# Fitting a minibinder to a Bacteroidota sigma factor

The binder covers a mostly helical surface of its target, an ECF-subfamily RNA polymerase sigma-70 factor from Bacteroidota (the sequence may represent a single domain). This surface mixes aromatic and aliphatic side chains with arginines and other polar groups. The binder has 65 residues and three helices.

Target: MHRCEVTDEMLLNALKNHDSYAFEAIYHRYWRRLFVFVYQQMGSKDEAEEVLQDLMLSLWQNRSDSNIRNLRSYLFIAARNLVNMHYRKEINLRKYREFQLMQEVMESIPPENAVYEKELLDAIEKVLEKLPEKTACIFRMNKLDHVSVNKIATHMGLSDKAVEYHLSKSMKVMRKQLQRYLLAN

Starting binder: MPFSREDIILVAGDLLQAAGRFFDRDTYRRFSPPFTRLLRSTDPDEQERLLDQMFDLYDEAVRRS

Predicted structure:
């Protein structure tokens, strides 16, 4: 008979009863996953650690009053909200709708349908040609070749924040110029 | 109390962004089908199930990286 694993629901119930071991177990279970998630949004290790510390402190402080039904979803949604508060970023569902529409076009074109794929790739390349050379290079490395922001920054002698600025700028232009391909119906 | 549709979509979108920045192309592409369906879904239970699917993909990818 295998040892039963402690579920998130069990940890959450124990946490509601002030169990500090349950709190530590949640921390260790989720720390790396939350760190990767927050660091990708912030680009700074120190700031990401600060957000995670604030998140875990909030979880402990509110342990008795929480309406948490899904611990994993709660932690990631709360982490996202803390990042937004840290930068005072505006939440904009329109951004994700535009991104999803572009992804649908890219994924809904069958690989063997060279006409649609070529047309989309040509449109992407035309947009890149309108961007400053540094910005276009950073976009190609990150979005097409999947090179990490940190590696791009090291390669180009920039800060991680500067690389993310170029990516944000290029994605804004890309979404605007490709919108018509997503709404062809 | 279930999460709002807006919270689900926004965190799912951030998972997709993180996947594009940290994981290889094959791993990243696995996130798009559940995200696309999530954006079209009007059923709260389906939305939460799709978010959980995206979390499972993310957890697996972080474990491998």
């Amino acid at each position: 008979m295998h040892r039963c694993e402690v579920t998130d629901e069990m940890l959450l119930n124990a946490l509601k009863n002030h169990d500090s071991y349950a709190f530590e177990a949640i921390y260790h279970r989720y720390w790396r996953r939350l760190f990767v998630f927050v660091y990708q949004q912030m680009g700074s290790k120190d700031e990401a650690e600060e957000v995670l510390q604030d998140l875990m402190l909030s979880l402990w402080q509110n342990r008795s009053d929480s309406n948490i039904r899904n611990l994993r979803s709660y932690l990631f949604i709360a982490a996202r909200n803390l990042v937004n508060m840290h930068y005072r970023k505006e939440i904009n569902l329109r951004k994700y709708r535009e991104f999803q529409l572009m992804q649908e076009v890219m994924e809904s074109i069958p690989p063997e349908n060279a006409v649609y794929e070529k047309e989309l790739l040509d449109a992407i390349e035309k947009v890149l040609e309108k961007l400053p050379e540094k910005t276009a290079c950073i976009f190609r490395m990150n979005k097409l070749d999947h090179v990490s922001v940190n590696k791009i920054a090291t390669h180009m002698g920039l800060s991680d924040k500067a690389v993310e600025y170029h990516l944000s700028k290029s994605m804004k232009v890309m979404r605007k110029q490709l919108q018509r391909y997503l709404l062809a119906n | 109390m279930p999460f709002s549709r807006e919270d689900i979509i926004l965190v799912a979108g951030d998972l997709l962004q993180a996947a594009g920045r940290f994981f290889d192309r094959d791993t990243y592409r696995r996130f798009s089908p559940p995200f696309t369906r999530l954006l079209r879904s009007t059923d709260p239970d389906e939305q939460e199930r799709l978010l959980d699917q995206m979390f499972d993909l993310y957890d697996e990818a972080v474990r491998r990286s």

All structures here are predicted, and every verdict on binding is computed from them rather than measured. Each step makes one or more swaps in the binder and is compared with the working design, the best version so far.

## The N-terminus and helix 1

Step 1. What happens with L10→G, which removes a side chain from helix 1?

Result: The variant is predicted to bind better and becomes the working design. The leucine lay against target R80, I91, L93 and Y96, whereas the glycine forms a backbone hydrogen bond to R80. The binder repositions, losing a few contacts elsewhere while its V11 reaches R80. Removing bulk may let this helix settle closer to the arginine.

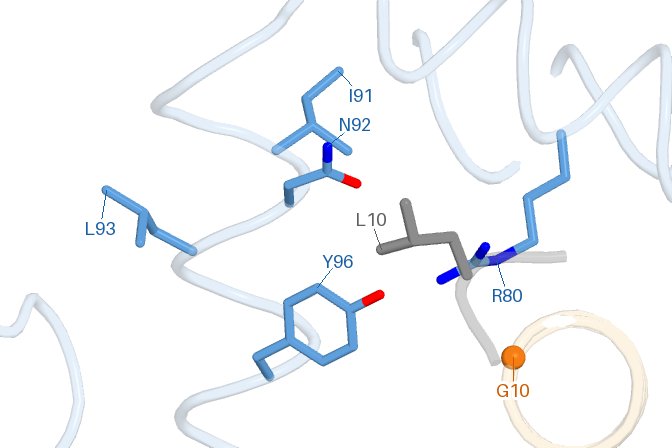
L10→G beside target R80, I91, L93 and Y96, with the old side chain in gray, the new one in orange and target residues in blue. Here and below, any dashes link polar atoms that lie close in one sampled model; some don't hold up in repeat predictions, and the text doesn't count them.

Step 2. How does E6→P, near the start of helix 1, fare?

Result: It ranks lower and is dropped. Neither residue holds a lasting contact with the target, so local contacts do not explain the loss. The binder does move, possibly because proline restricts the backbone and cannot donate a helical hydrogen bond.

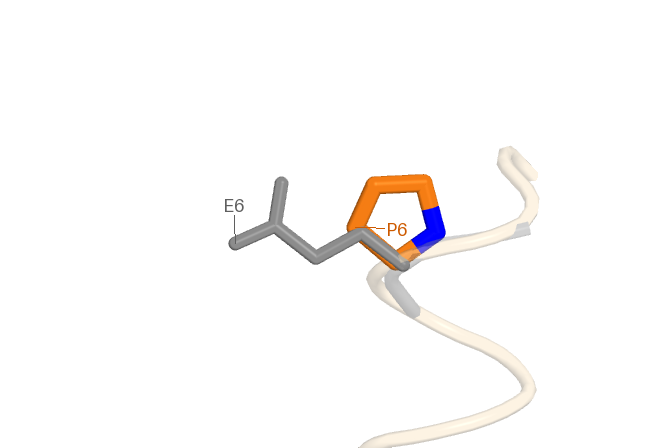
E6→P, with the old binder overlaid on the new pose and no target residue near enough to draw.

## Helix 3 and partner positions

Step 3. What follows from F3→T + F55→A, in the N-terminal loop and helix 3?

Result: Predicted binding is far weaker, and the pair is discarded. Binder F3 had rested on target S73, Y74 and I77, and binder F55 on target R72, S73 and F76. With both rings gone, the binder cannot be placed reliably. This step alone cannot divide the blame.

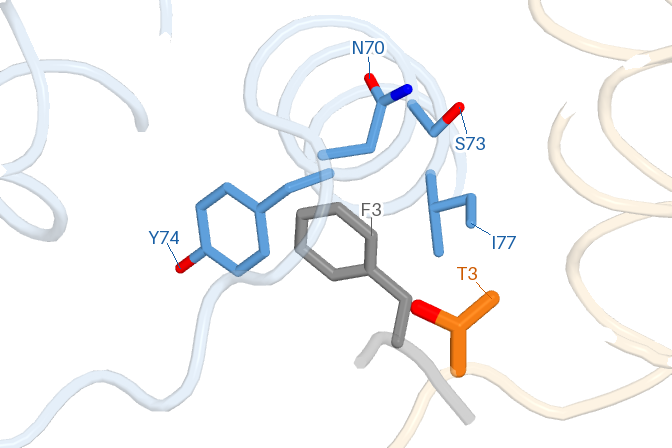
F3→T, shown with target N70, S73, Y74 and I77.

Step 4. And F55→T by itself?

Result: This ranks far lower, with no dependable binding arrangement, so F55 stays. A phenyl ring can cover both the aromatic target F76 and the long side chain of target R72. Threonine is probably too short and polar to do the same.

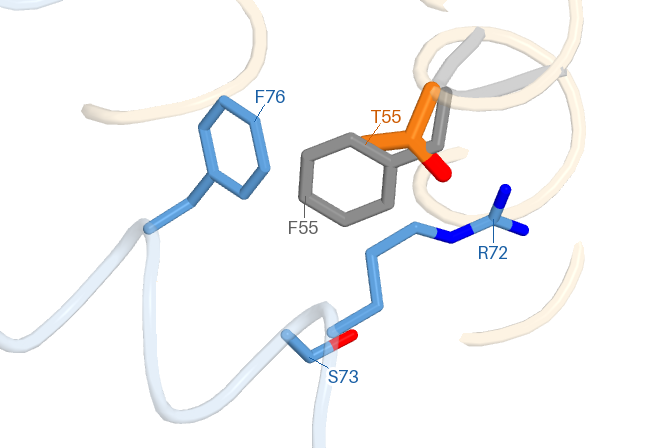
F55→T, overlaid on the earlier pose beside target R72, S73 and F76.

Step 5. What about G20→A + F55→A, in helices 1 and 3?

Result: The combination is predicted to be very harmful and is rejected. The binder's placement is again uncertain. Its G20 only grazed target K118, so the missing ring at 55 is the likelier cause, although the swaps are not separated here.

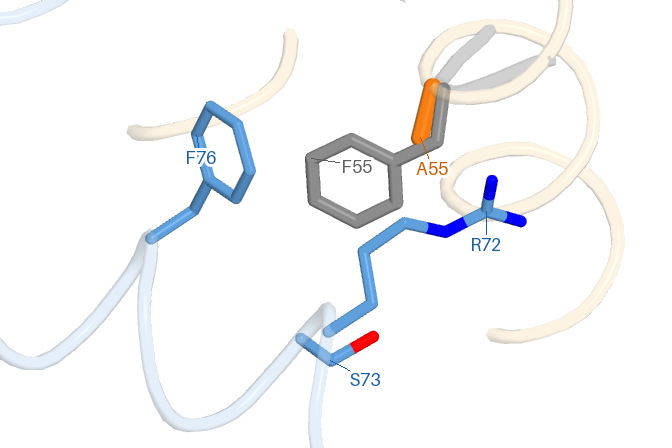
F55→A, superimposed on the earlier pose with target R72, S73 and F76.

Step 6. How does Q17→R + F55→R, adding arginines to the same two helices, compare?

Result: It is predicted to bind much worse, and neither swap is kept. No trustworthy pose emerges. Binder Q17 had only brushed target Q40, K95 and E117. Arginine at 55 offers length, but replaces an aromatic ring with a positive charge near target R72, which is plausibly a poor match.

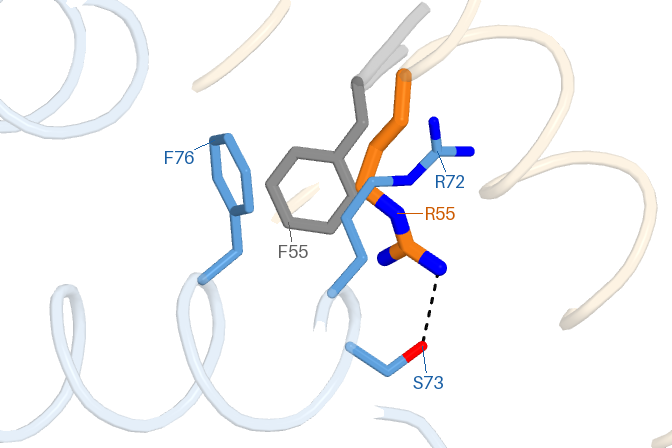
F55→R among target R72, S73 and F76.

## The chain ends and helices 1 and 2

Step 7. What comes of M1→G + P33→V, at the N-terminus and in helix 2?

Result: The pair ranks higher, and both swaps enter the working design. Binder M1 had no consistent partner, and G1 just skims target N67. Position 33 has no stable contact before or after. The binder shifts, perhaps because removing proline changes helix 2, but the contacts do not explain the gain and neither swap can claim it alone.

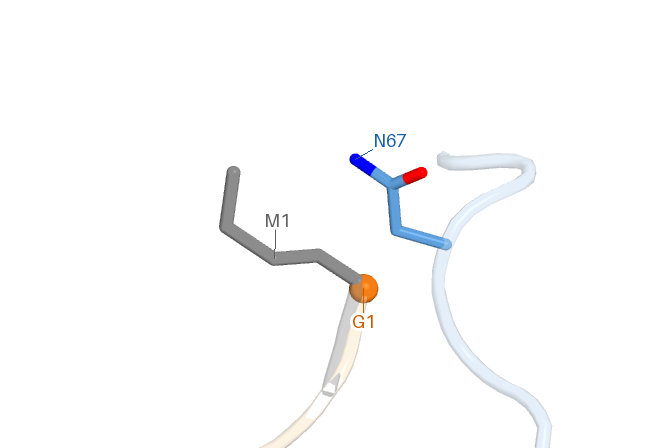
M1→G near target N67, with the old binder overlaid on the new pose.

Step 8. What does G20→A, in helix 1, do on its own?

Result: It is predicted to be harmless, ranking about level, and is not adopted. Neither glycine nor alanine engages the target steadily, though binder D14 now lies near the like-charged target E98. The tolerance supports the inference that F55→A caused the loss in step 5.

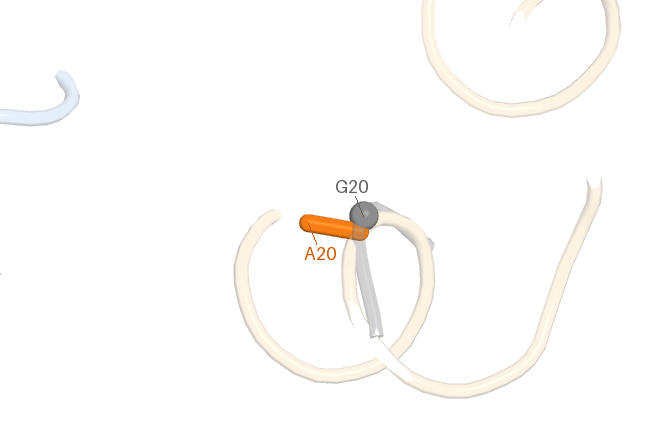
G20→A, with the old binder superimposed on the new pose and no target residue within drawing range.

Step 9. How does G13→A + S65→N, in helix 1 and at the C-terminus, turn out?

Result: Predicted binding is stronger, and both swaps are carried forward. Where glycine had no regular contact, binder A13 nestles against target E98, and binder L16 now meets target L101. Position 65 only grazes target R32 either way. Alanine's methyl group and helix preference offer a plausible explanation, but its effect is not isolated.

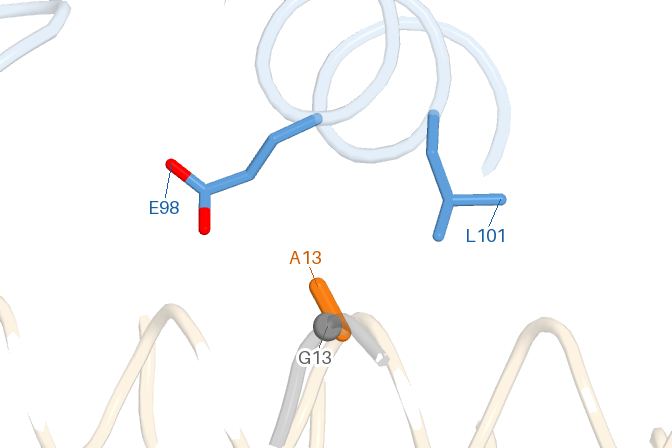
G13→A next to target E98 and L101.

## The target-facing sides of helices 1 and 3

Step 10. What is the effect of D52→W in helix 3?

Result: The swap is predicted to be harmful, so aspartate remains. It formed a salt bridge with target R72, while tryptophan leans on target N70 and hydrogen-bonds to S73. Binder T36 also gains target I109, and helix 1 loses contacts with target H146. The new interactions apparently fail to compensate for the lost charge pairing.

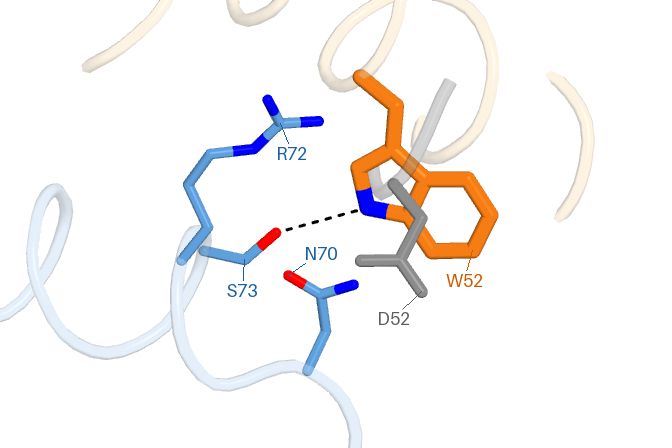
D52→W with target N70, R72 and S73.

Step 11. Where does A13→E, in helix 1, rank?

Result: It ranks far lower and is set aside. Alanine's contact with target E98 disappears, and glutamate finds no steady partner. Binder E6 and I9 also leave target H146. A longer, negative side chain is probably both crowded and repelled beside E98.

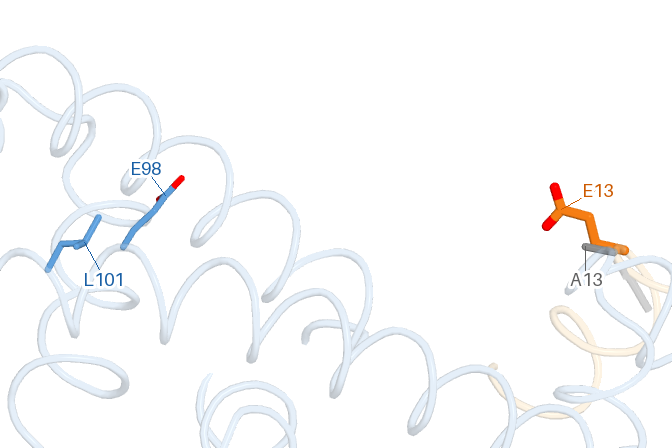
A13→E beside target E98 and L101.

Step 12. What does F55→S do in helix 3 of the current working design?

Result: Predicted binding is much weaker, and the swap is rejected. Serine still touches target R72 but loses S73 and F76. Gains elsewhere, including a salt bridge from binder D14 to target R94, do not rescue it. Like the other replacements at 55, it suggests a need for a broad hydrophobic face.

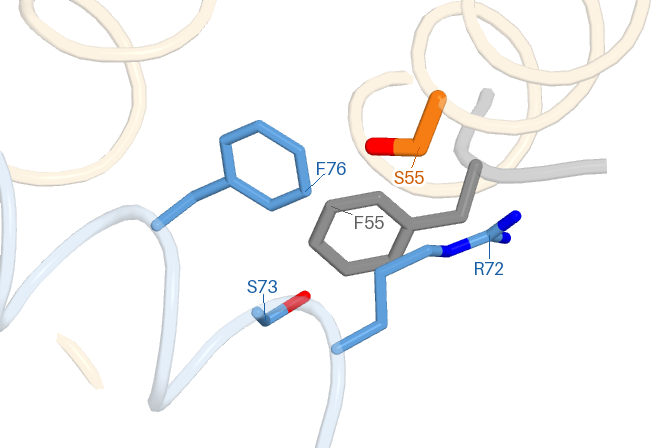
F55→S, drawn with target R72, S73 and F76.

Step 13. How does A18→L, enlarging a helix 1 side chain, perform?

Result: Predicted binding is essentially unchanged, and the working design keeps alanine. Leucine retains the contact with target Q40 and adds V36 and F37. However, the binder moves and its E6 and I9 part from target H146, so gains and losses may cancel.

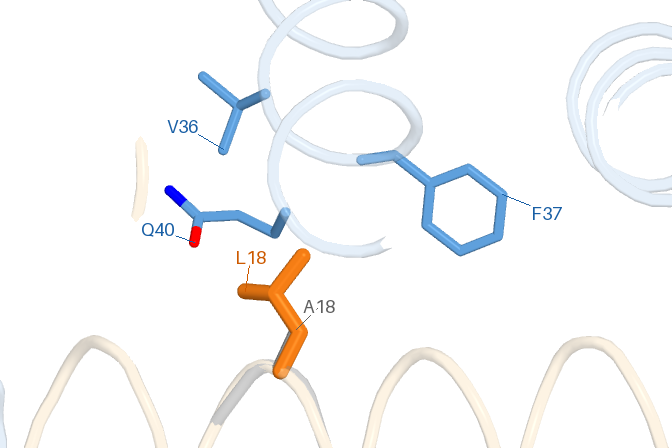
A18→L near target V36, F37 and Q40, with the old binder overlaid on the new pose.

Step 14. What happens with Y58→E + V62→T, both in helix 3?

Result: The pair is predicted to bind far worse and is dropped. Binder Y58 lay against target R33, F37 and F76 and hydrogen-bonded to the backbone of R33 and F37. Glutamate offers only a salt bridge to R33. Binder V62 touched target R32 and V36, with a backbone hydrogen bond to R32, whereas threonine holds no lasting contact. Both swaps give up hydrophobic contact, and either could contribute.

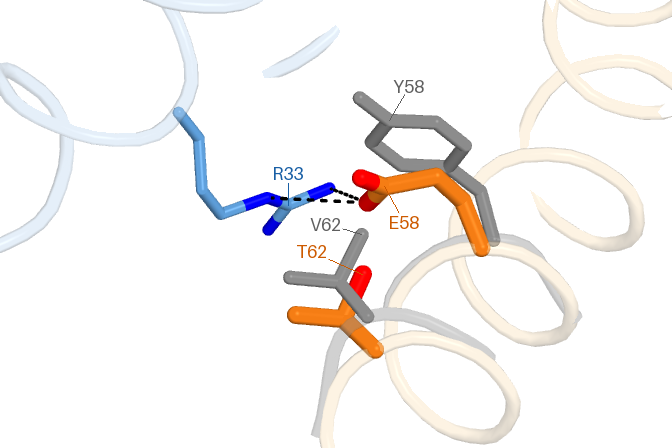
Y58→E + V62→T with target R33, the old binder being superimposed on the new pose.

Step 15. And G20→A + D59→E, in helices 1 and 3?

Result: This ranks much lower and is not kept. Position 20 still has no steady partner. Glutamate at 59 preserves the salt bridges to target R33 and R72 and adds packing against R72. Elsewhere, binder D14 loses its backbone hydrogen bond to target Q40, and binder R25 its salt bridge to target E112. Since G20→A was neutral in an earlier design, the extra length at 59 is the likelier cause, perhaps by nudging the binder out of place.

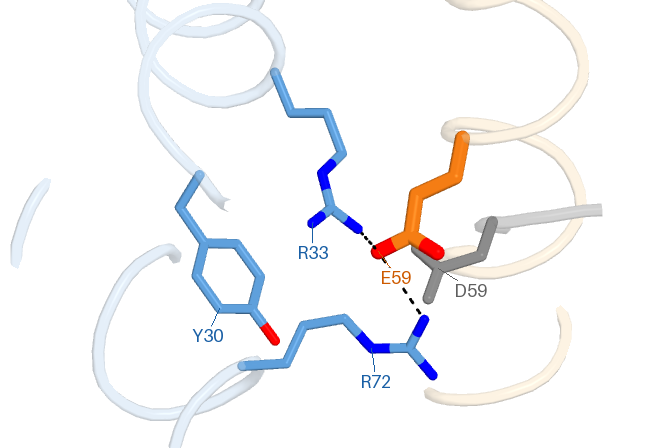
D59→E among target Y30, R33 and R72.

## What the target wants

The best design comes from step 9 and carries M1→G + L10→G + G13→A + P33→V + S65→N. It ranks far higher than the start, and its interface is predicted with confidence.

Final binder: GPFSREDIIGVAADLLQAAGRFFDRDTYRRFSVPFTRLLRSTDPDEQERLLDQMFDLYDEAVRRN

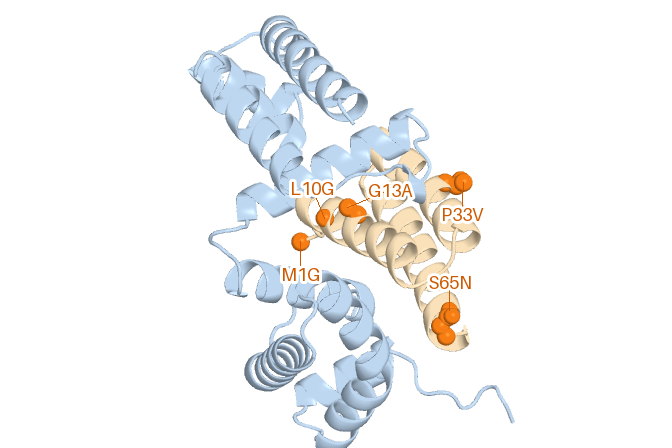
The final complex, with the target in pale blue, the binder in pale orange and the side chains changed from the start as orange spheres.

The predictions favor an aromatic core on binder helix 3. F55, spanning target R72, S73 and F76, has the clearest support. Y58 and V62, tested only together, extend the cover over target R32, R33, V36 and F37. Alongside them, aspartates at binder 52 and 59 pair with target R72 and, for 59, R33.

On binder helix 1, the predictions favor small residues: glycine at 10 and alanine at 13, facing target E98. Other modelled contacts were never tested individually, including binder F3 on target Y74 and I77, binder D14 with target R80, and binder F35 and L39 on target M102.

The predictions argue against small or charged replacements at binder 55, polar replacements at 58 and 62 together, proline at 6, glutamate at 13, tryptophan at 52 and probably glutamate at 59. Extra contacts at one position do not guarantee a better predicted interface.